This handout is about bL17, a protein of the bacterial large ribosomal subunit, and about a nanobody designed to bind it. In what follows, every structure and every binding outcome is inferred by computation; nothing here has been observed at the bench.

Target, bL17: MARRNIRGKTGVRFKAGWTKAKNKSMLRNVVSELIVYGRVKVTHATAKQLVSLADRLVTYAKRGDLHSRRLAARYVRPIIADKKTGQTALQKLFDEVAPRYVDRNGGYTRILKLDNREGDNAPICLVELV

The site is mostly an exposed patch of β-strands. One strand runs through the target's Arg39, Lys41 and Val42, a second through Arg110, Leu112 and Lys113, and a third through Ile124, Leu126 and Glu128. A loop with Leu114, Asp115, Asn116 and Arg117 lies at one edge, and Tyr37, in a helix, lies near Arg39. So the surface mixes greasy side chains with many positive charges and a few negative ones.

Starting nanobody, numbered sequentially: QVQLVESGGGLVQAGGSLRLSCAASGFTFSREIMHWYRQAPGKEREWVAAISSSGSRTHYADSVKGRFTISRDNAKNTVYLQMNSLKPEDTAVYYCNVREWRGNRILGNYWGQGTQVTVSA

In the starting model, CDR2 covers the target's Asp115 loop and Lys113, CDR3 lies over Arg39 to Lys41, and the binder's Ile33 and Trp47 rest on leucines between them. This is the first parent sequence.

Hey, H35I: good idea or bad idea for binding? Bad idea; predicted binding drops. The binder's His35, at the end of CDR1, sits lightly against the target's Leu112, Leu126 and Glu128. With Ile35, the model no longer places this residue reliably on the target. A likely reason is that isoleucine gives up a polar ring beside the charged Glu128. The parent sequence stays as it is.

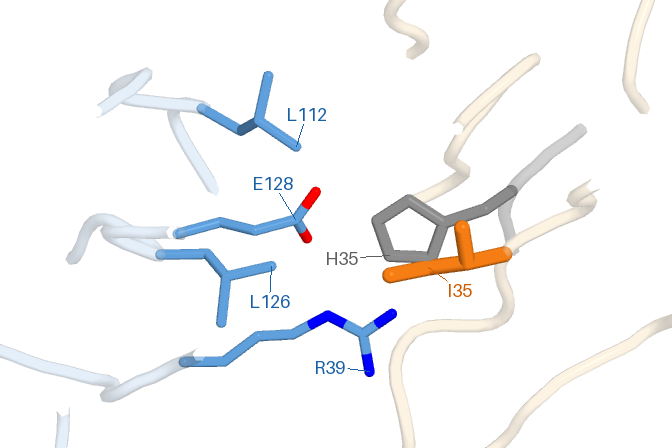
H35I with the target's Arg39, Leu112, Leu126 and Glu128; old side chain gray, new one orange, target residues blue. Only one of the repeated predictions is pictured each time, with dashes for its possible hydrogen bonds; the text goes by what most predictions agree on, which may be fewer bonds.

Is the G103R variant a stronger binder than the parent sequence? No, it is predicted to be weaker. Gly103 is in the binder's CDR3, just within reach of the target's Lys41. Arg103 has no dependable modelled position there. Arginine is far bulkier than glycine and brings a positive charge towards a lysine, which probably counts against it. The parent sequence is unchanged.

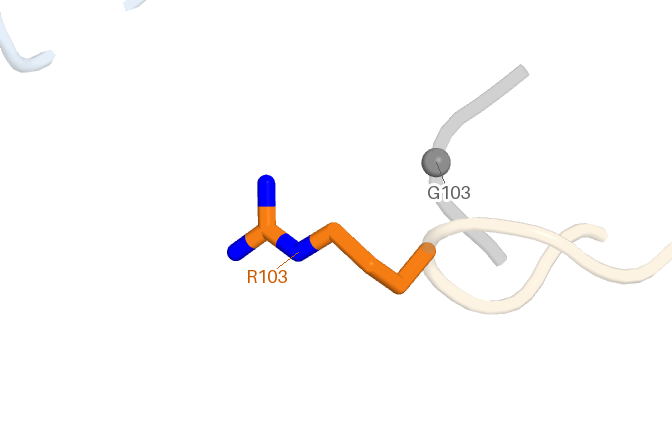
G103R, laid onto the earlier design's position, with no target residue close enough to be drawn.

Label the N104Y variant as gain, loss, or neutral with respect to binding. Neutral, by prediction. The binder's Asn104, next along CDR3, only grazes the target's Lys41. Tyr104 lies against Lys41 and adds a hydrogen bond to the target's Arg117. Those look like improvements, yet the ranking barely moves, and the contacts don't say why. The mutation is not carried forward.

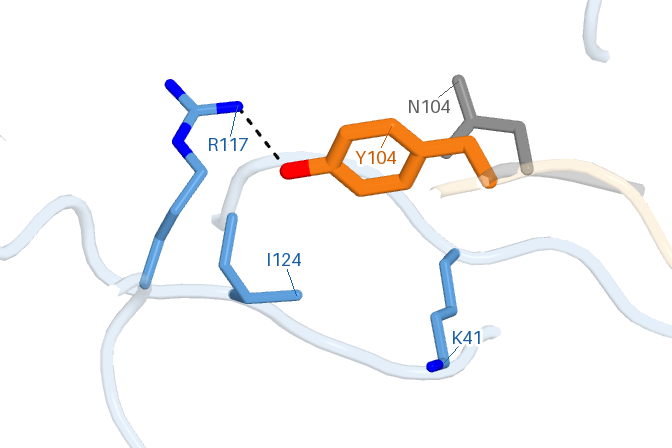
N104Y with the target's Lys41, Arg117 and Ile124.

If you tried H59R in the binder, what outcome for binding would you anticipate? A decline, according to the prediction. In CDR2, the binder's His59 rests on the target's Leu112 and Lys113, and its side chain hydrogen-bonds to the backbone of Lys113. The model finds no trustworthy placement for Arg59, so those contacts can't be counted on. Placing another positive charge near Lys113 may be part of the problem. His59 remains in the parent sequence.

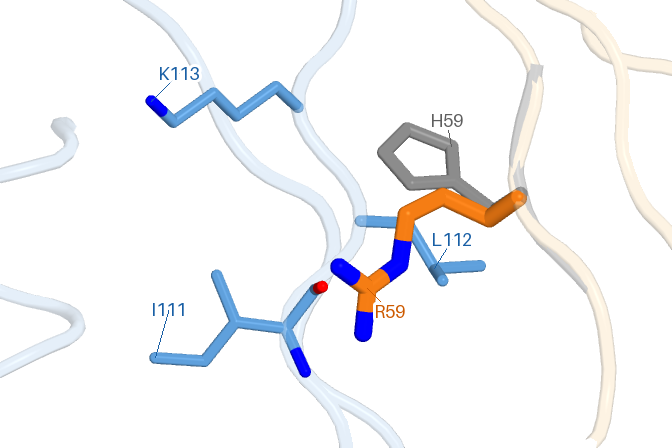
H59R, laid onto the earlier design's position, with the target's Ile111, Leu112 and Lys113.

Hey, H59G + W101Q: good idea or bad idea for binding? Bad idea; affinity is predicted to fall. His59 has the CDR2 contacts just described, while the binder's Trp101, in CDR3, spreads over the target's Arg39, Val40, Lys41 and Leu126. Neither Gly59 nor Gln101 is placed with any certainty. Both mutations remove an aromatic ring, which plausibly costs contact area, but the pair can't show which loss matters more. Neither is kept.

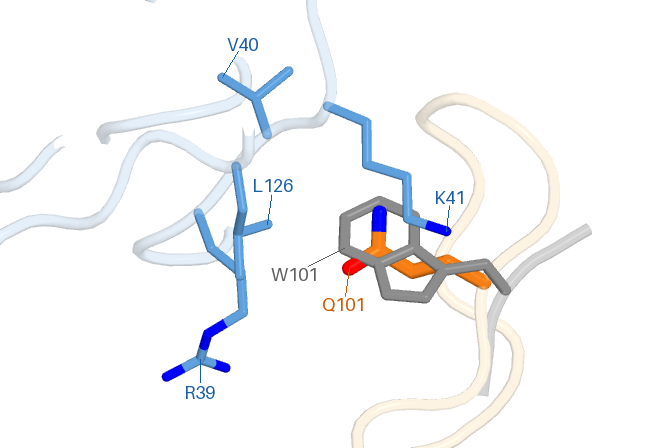
W101Q, laid onto the earlier design's position, with the target's Arg39, Val40, Lys41 and Leu126.

Is the R99E variant a stronger binder than the parent sequence? Yes, and by a large predicted margin. The binder's Arg99, in CDR3, lies against the target's Arg39, a like charge, while forming a salt bridge with the target's Glu128. Glu99 gives up that salt bridge but still rests on Arg39. Nearby, the binder's His35 gains a hydrogen bond to Glu128 and its Asn97 gains one to Arg39. Relief of the arginine-arginine repulsion is a reasonable explanation. R99E joins the parent sequence.

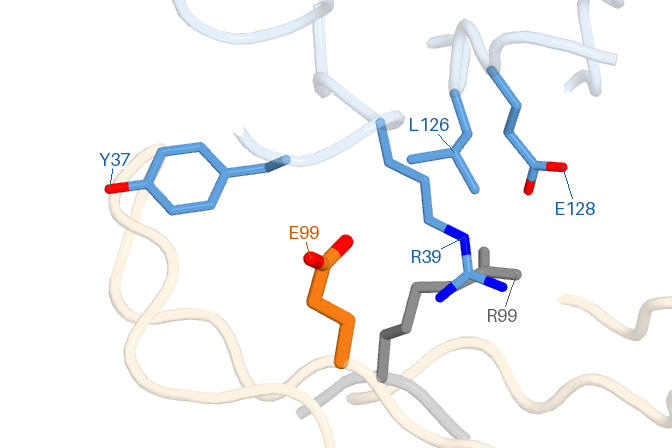
R99E with the target's Tyr37, Arg39, Leu126 and Glu128.

Label the N104F variant as gain, loss, or neutral with respect to binding. Neutral: predicted binding is about the same. Now that Glu99 is in place, the binder's Asn104 still makes only slight contact with the target's Lys41. Phe104 reaches further, covering Lys41, Val42 and Ile124. An aromatic ring suits such neighbors, but the added contact brings no clear benefit here, and the model doesn't reveal what offsets it. The parent sequence keeps Asn104.

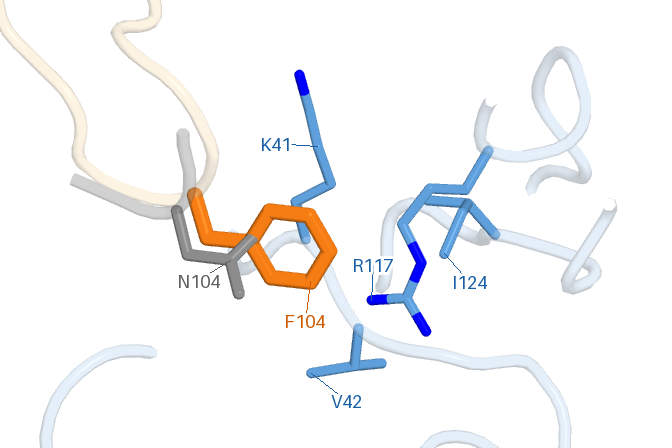
N104F with the target's Lys41, Val42, Arg117 and Ile124.

If you tried I106Y in the binder, what outcome for binding would you anticipate? An improvement, the prediction says. The binder's Ile106, late in CDR3, packs against the target's Tyr37. Tyr106 keeps that contact and adds both packing and a hydrogen bond to the target's Arg39. There are costs: the binder's His35, Tyr37 and Asn97 each lose a hydrogen bond, and Glu99 moves near the like-charged Glu128 of the target. Tyrosine's mix of ring and polar group probably outweighs them. I106Y is carried forward with R99E.

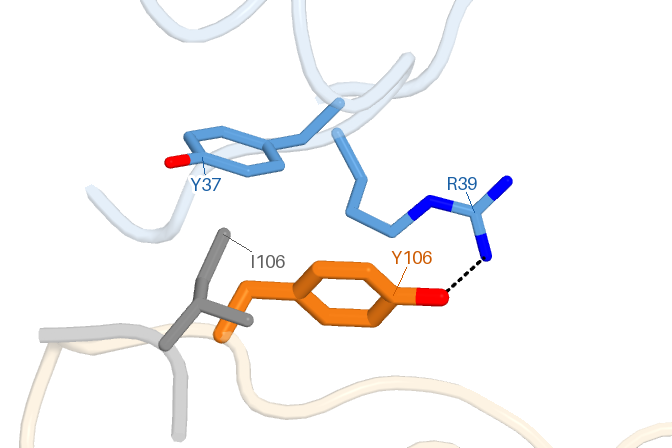
I106Y with the target's Tyr37 and Arg39.

Hey, R57I + G103I: good idea or bad idea for binding? Bad idea; predicted binding falls sharply. The binder's Arg57, in CDR2, packs on the target's Lys113 and Leu114 and hydrogen-bonds to Asn116, while Gly103 sits at the fringe near Lys41. Neither isoleucine is given a believable position. Ile57 can't supply a side-chain hydrogen bond, and Ile103 puts bulk where glycine had none; either could hurt, and the pair doesn't separate them. The parent sequence holds.

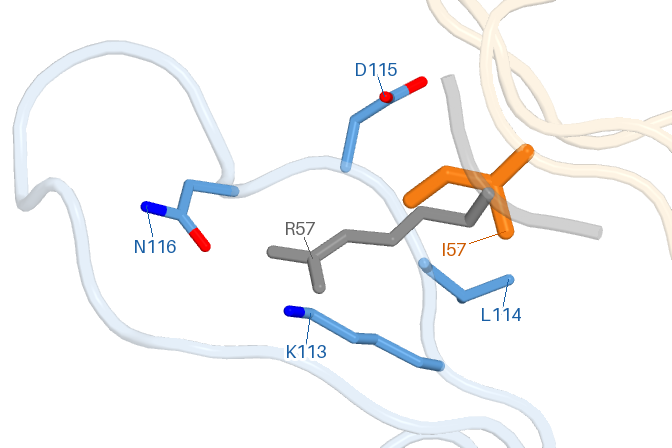
R57I with the target's Lys113, Leu114, Asp115 and Asn116.

Is the Y106Q variant a stronger binder than the parent sequence? No, it is predicted to be weaker. The binder's Tyr106 touches the target's Tyr37 and Arg39 and hydrogen-bonds to Arg39. Gln106 keeps only the Tyr37 contact. The binder's own Tyr37 and Asn97 pick up hydrogen bonds to Arg39, and His35 now packs there, yet this doesn't rescue the ranking. Losing the aromatic ring is a likely cost. Tyr106 stays.

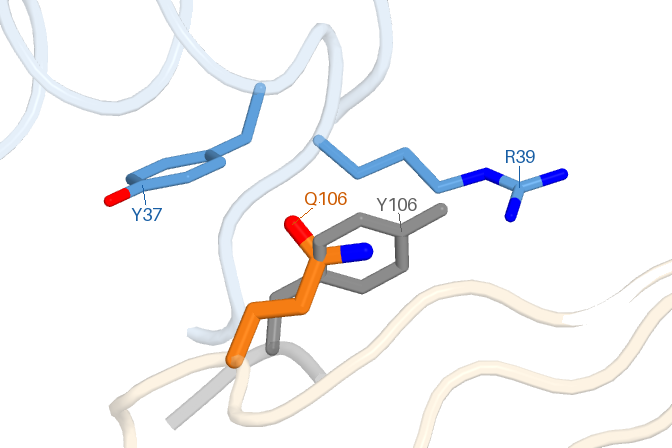
Y106Q with the target's Tyr37 and Arg39.

Label the Y106R variant as gain, loss, or neutral with respect to binding. Neutral; the predicted affinity is essentially that of the parent sequence. Arg106 gives up the contacts of Tyr106 with the Arg39 side chain, but still packs on the target's Tyr37, hydrogen-bonds to the backbone of Arg39 and forms a salt bridge with the target's Glu33. Meanwhile the binder's Trp101 loses its packing on Arg39 and Val40. The new salt bridge may roughly pay for what is lost. Tyr106 is retained.

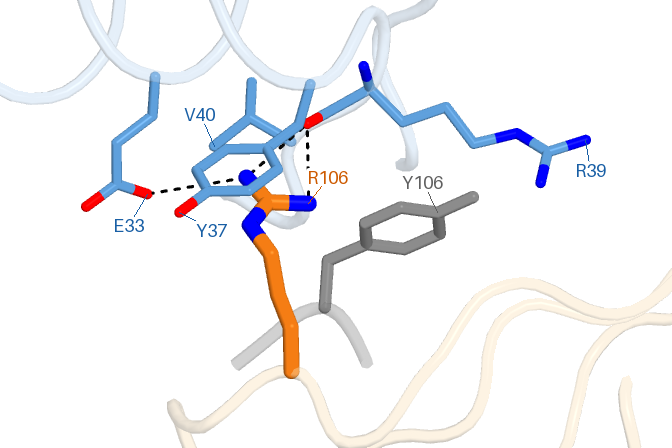
Y106R with the target's Glu33, Tyr37, Arg39 and Val40.

If you tried I33L in the binder, what outcome for binding would you anticipate? Essentially no change, by prediction. The binder's Ile33, in CDR1, packs on the target's Leu114, and Leu33 does the same. The binder's Ala50 also comes to rest on Leu112. Isoleucine and leucine are equally greasy and alike in size, so a near-tie is unsurprising. Ile33 is left in place.

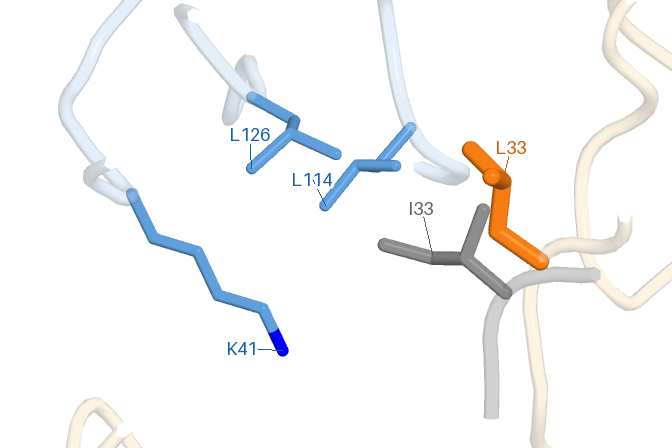
I33L with the target's Lys41, Leu114 and Leu126.

Hey, E99T + N104F: good idea or bad idea for binding? Good idea; affinity is predicted to rise. Glu99 has a salt bridge with the target's Arg39 but sits near the like-charged Glu128. Thr99 swaps this for an uncharged hydrogen bond to Arg39. Phe104 replaces a slight touch on Lys41 with packing on Lys41, Val42, Thr43 and Ile124. Easing the repulsion from Glu128 may help, but the two mutations come together. N104F alone was neutral in an earlier parent sequence, so the credit can't be assigned. Both are carried forward, with Tyr106.

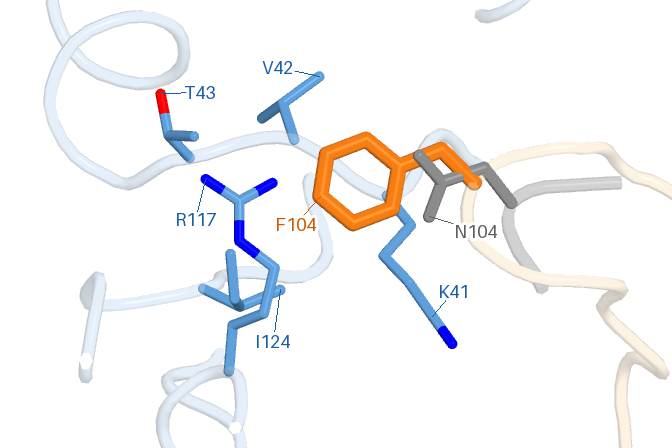
N104F, from the E99T + N104F design, with the target's Lys41, Val42, Thr43, Arg117 and Ile124.

Is the S52D variant a stronger binder than the parent sequence? No, the two are predicted to be equivalent. The binder's Ser52, in CDR2, packs on the target's Leu114 and hydrogen-bonds to Asp115. Asp52 hydrogen-bonds to the backbone of Asp115 instead, but sets two negative charges close together. The neighboring Ser53 and Ser54 each lose a hydrogen bond to Asp115. That like charge may cancel the benefit of the new bond. Ser52 stays.

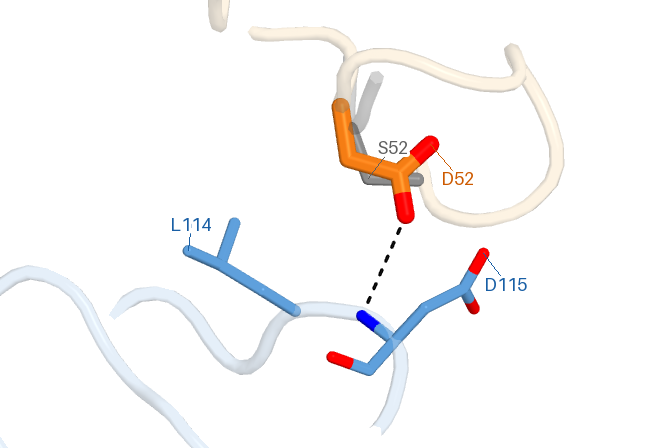
S52D with the target's Leu114 and Asp115.

Label the S53R + Y106L variant as gain, loss, or neutral with respect to binding. Loss, the prediction says. Arg53 looks well matched to the target's Asp115, with a salt bridge, packing and a backbone hydrogen bond where Ser53 had one hydrogen bond. Leu106 still packs on the target's Tyr37. Elsewhere, though, the binder's Thr99 and Asn109 lose hydrogen bonds to Arg39, and Gly103 loses its backbone hydrogen bond to Lys41. Those losses may explain the drop, but not which mutation causes it. Neither is kept.

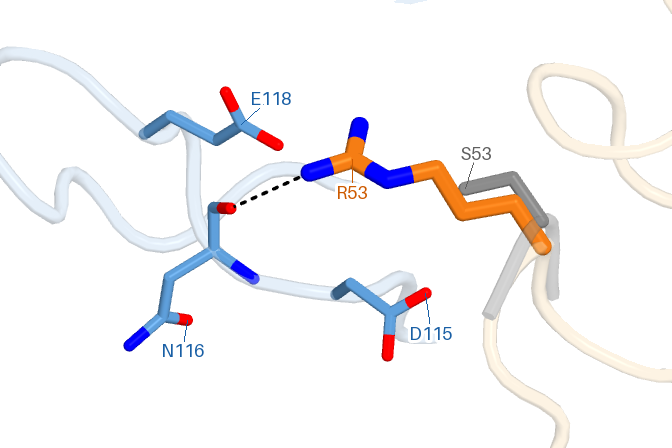
S53R with the target's Asp115, Asn116 and Glu118.

The best design is therefore the parent sequence carrying R99T, N104F and I106Y relative to the start, and it is predicted to bind far better than the starting nanobody.

Best design: QVQLVESGGGLVQAGGSLRLSCAASGFTFSREIMHWYRQAPGKEREWVAAISSSGSRTHYADSVKGRFTISRDNAKNTVYLQMNSLKPEDTAVYYCNVTEWRGFRYLGNYWGQGTQVTVSA

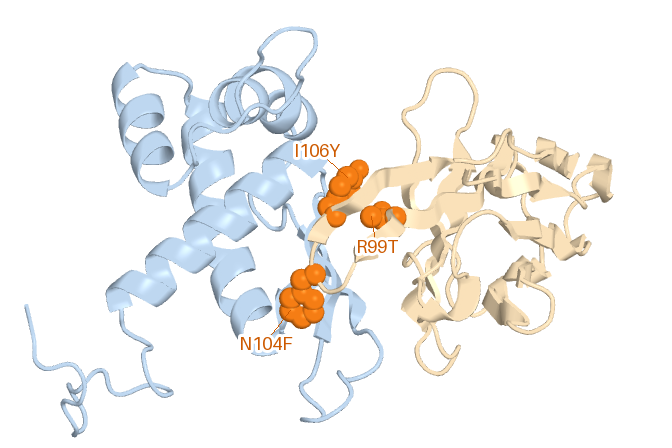
The whole complex, target pale blue and binder pale orange, with the side chains that differ from the start as orange spheres.

So what does this target want from a binder? The predictions favor a CDR3 that respects the positive charge of the target's Arg39. At position 99, arginine is the poor choice; glutamate is far better, and threonine is at least compatible with a further gain. At 106, tyrosine is favored over isoleucine and glutamine, and arginine matches it, so a large side chain with a polar or charged end seems to suit the spot beside Tyr37 and Arg39. Leucine there is doubtful, having been tried only alongside S53R.

At 104, aromatic residues are tolerated and make more contact with the Lys41 strand, but their benefit is unproven. Glycine looks best kept at 103: arginine is predicted to hurt, and isoleucine appears only in a losing pair. Trp101 covers the same strand broadly, and its replacement also fails only in company.

In CDR1 and CDR2, the predictions favor keeping His35 over isoleucine and His59 over arginine. A greasy residue at 33, isoleucine or leucine, suits the leucines. Small polar serines at 52, 53, 54 and 56 serve Asp115 well, and extra charge there has shown no gain. Above all, avoid setting like charges face to face, and don't assume that an added contact will improve predicted binding.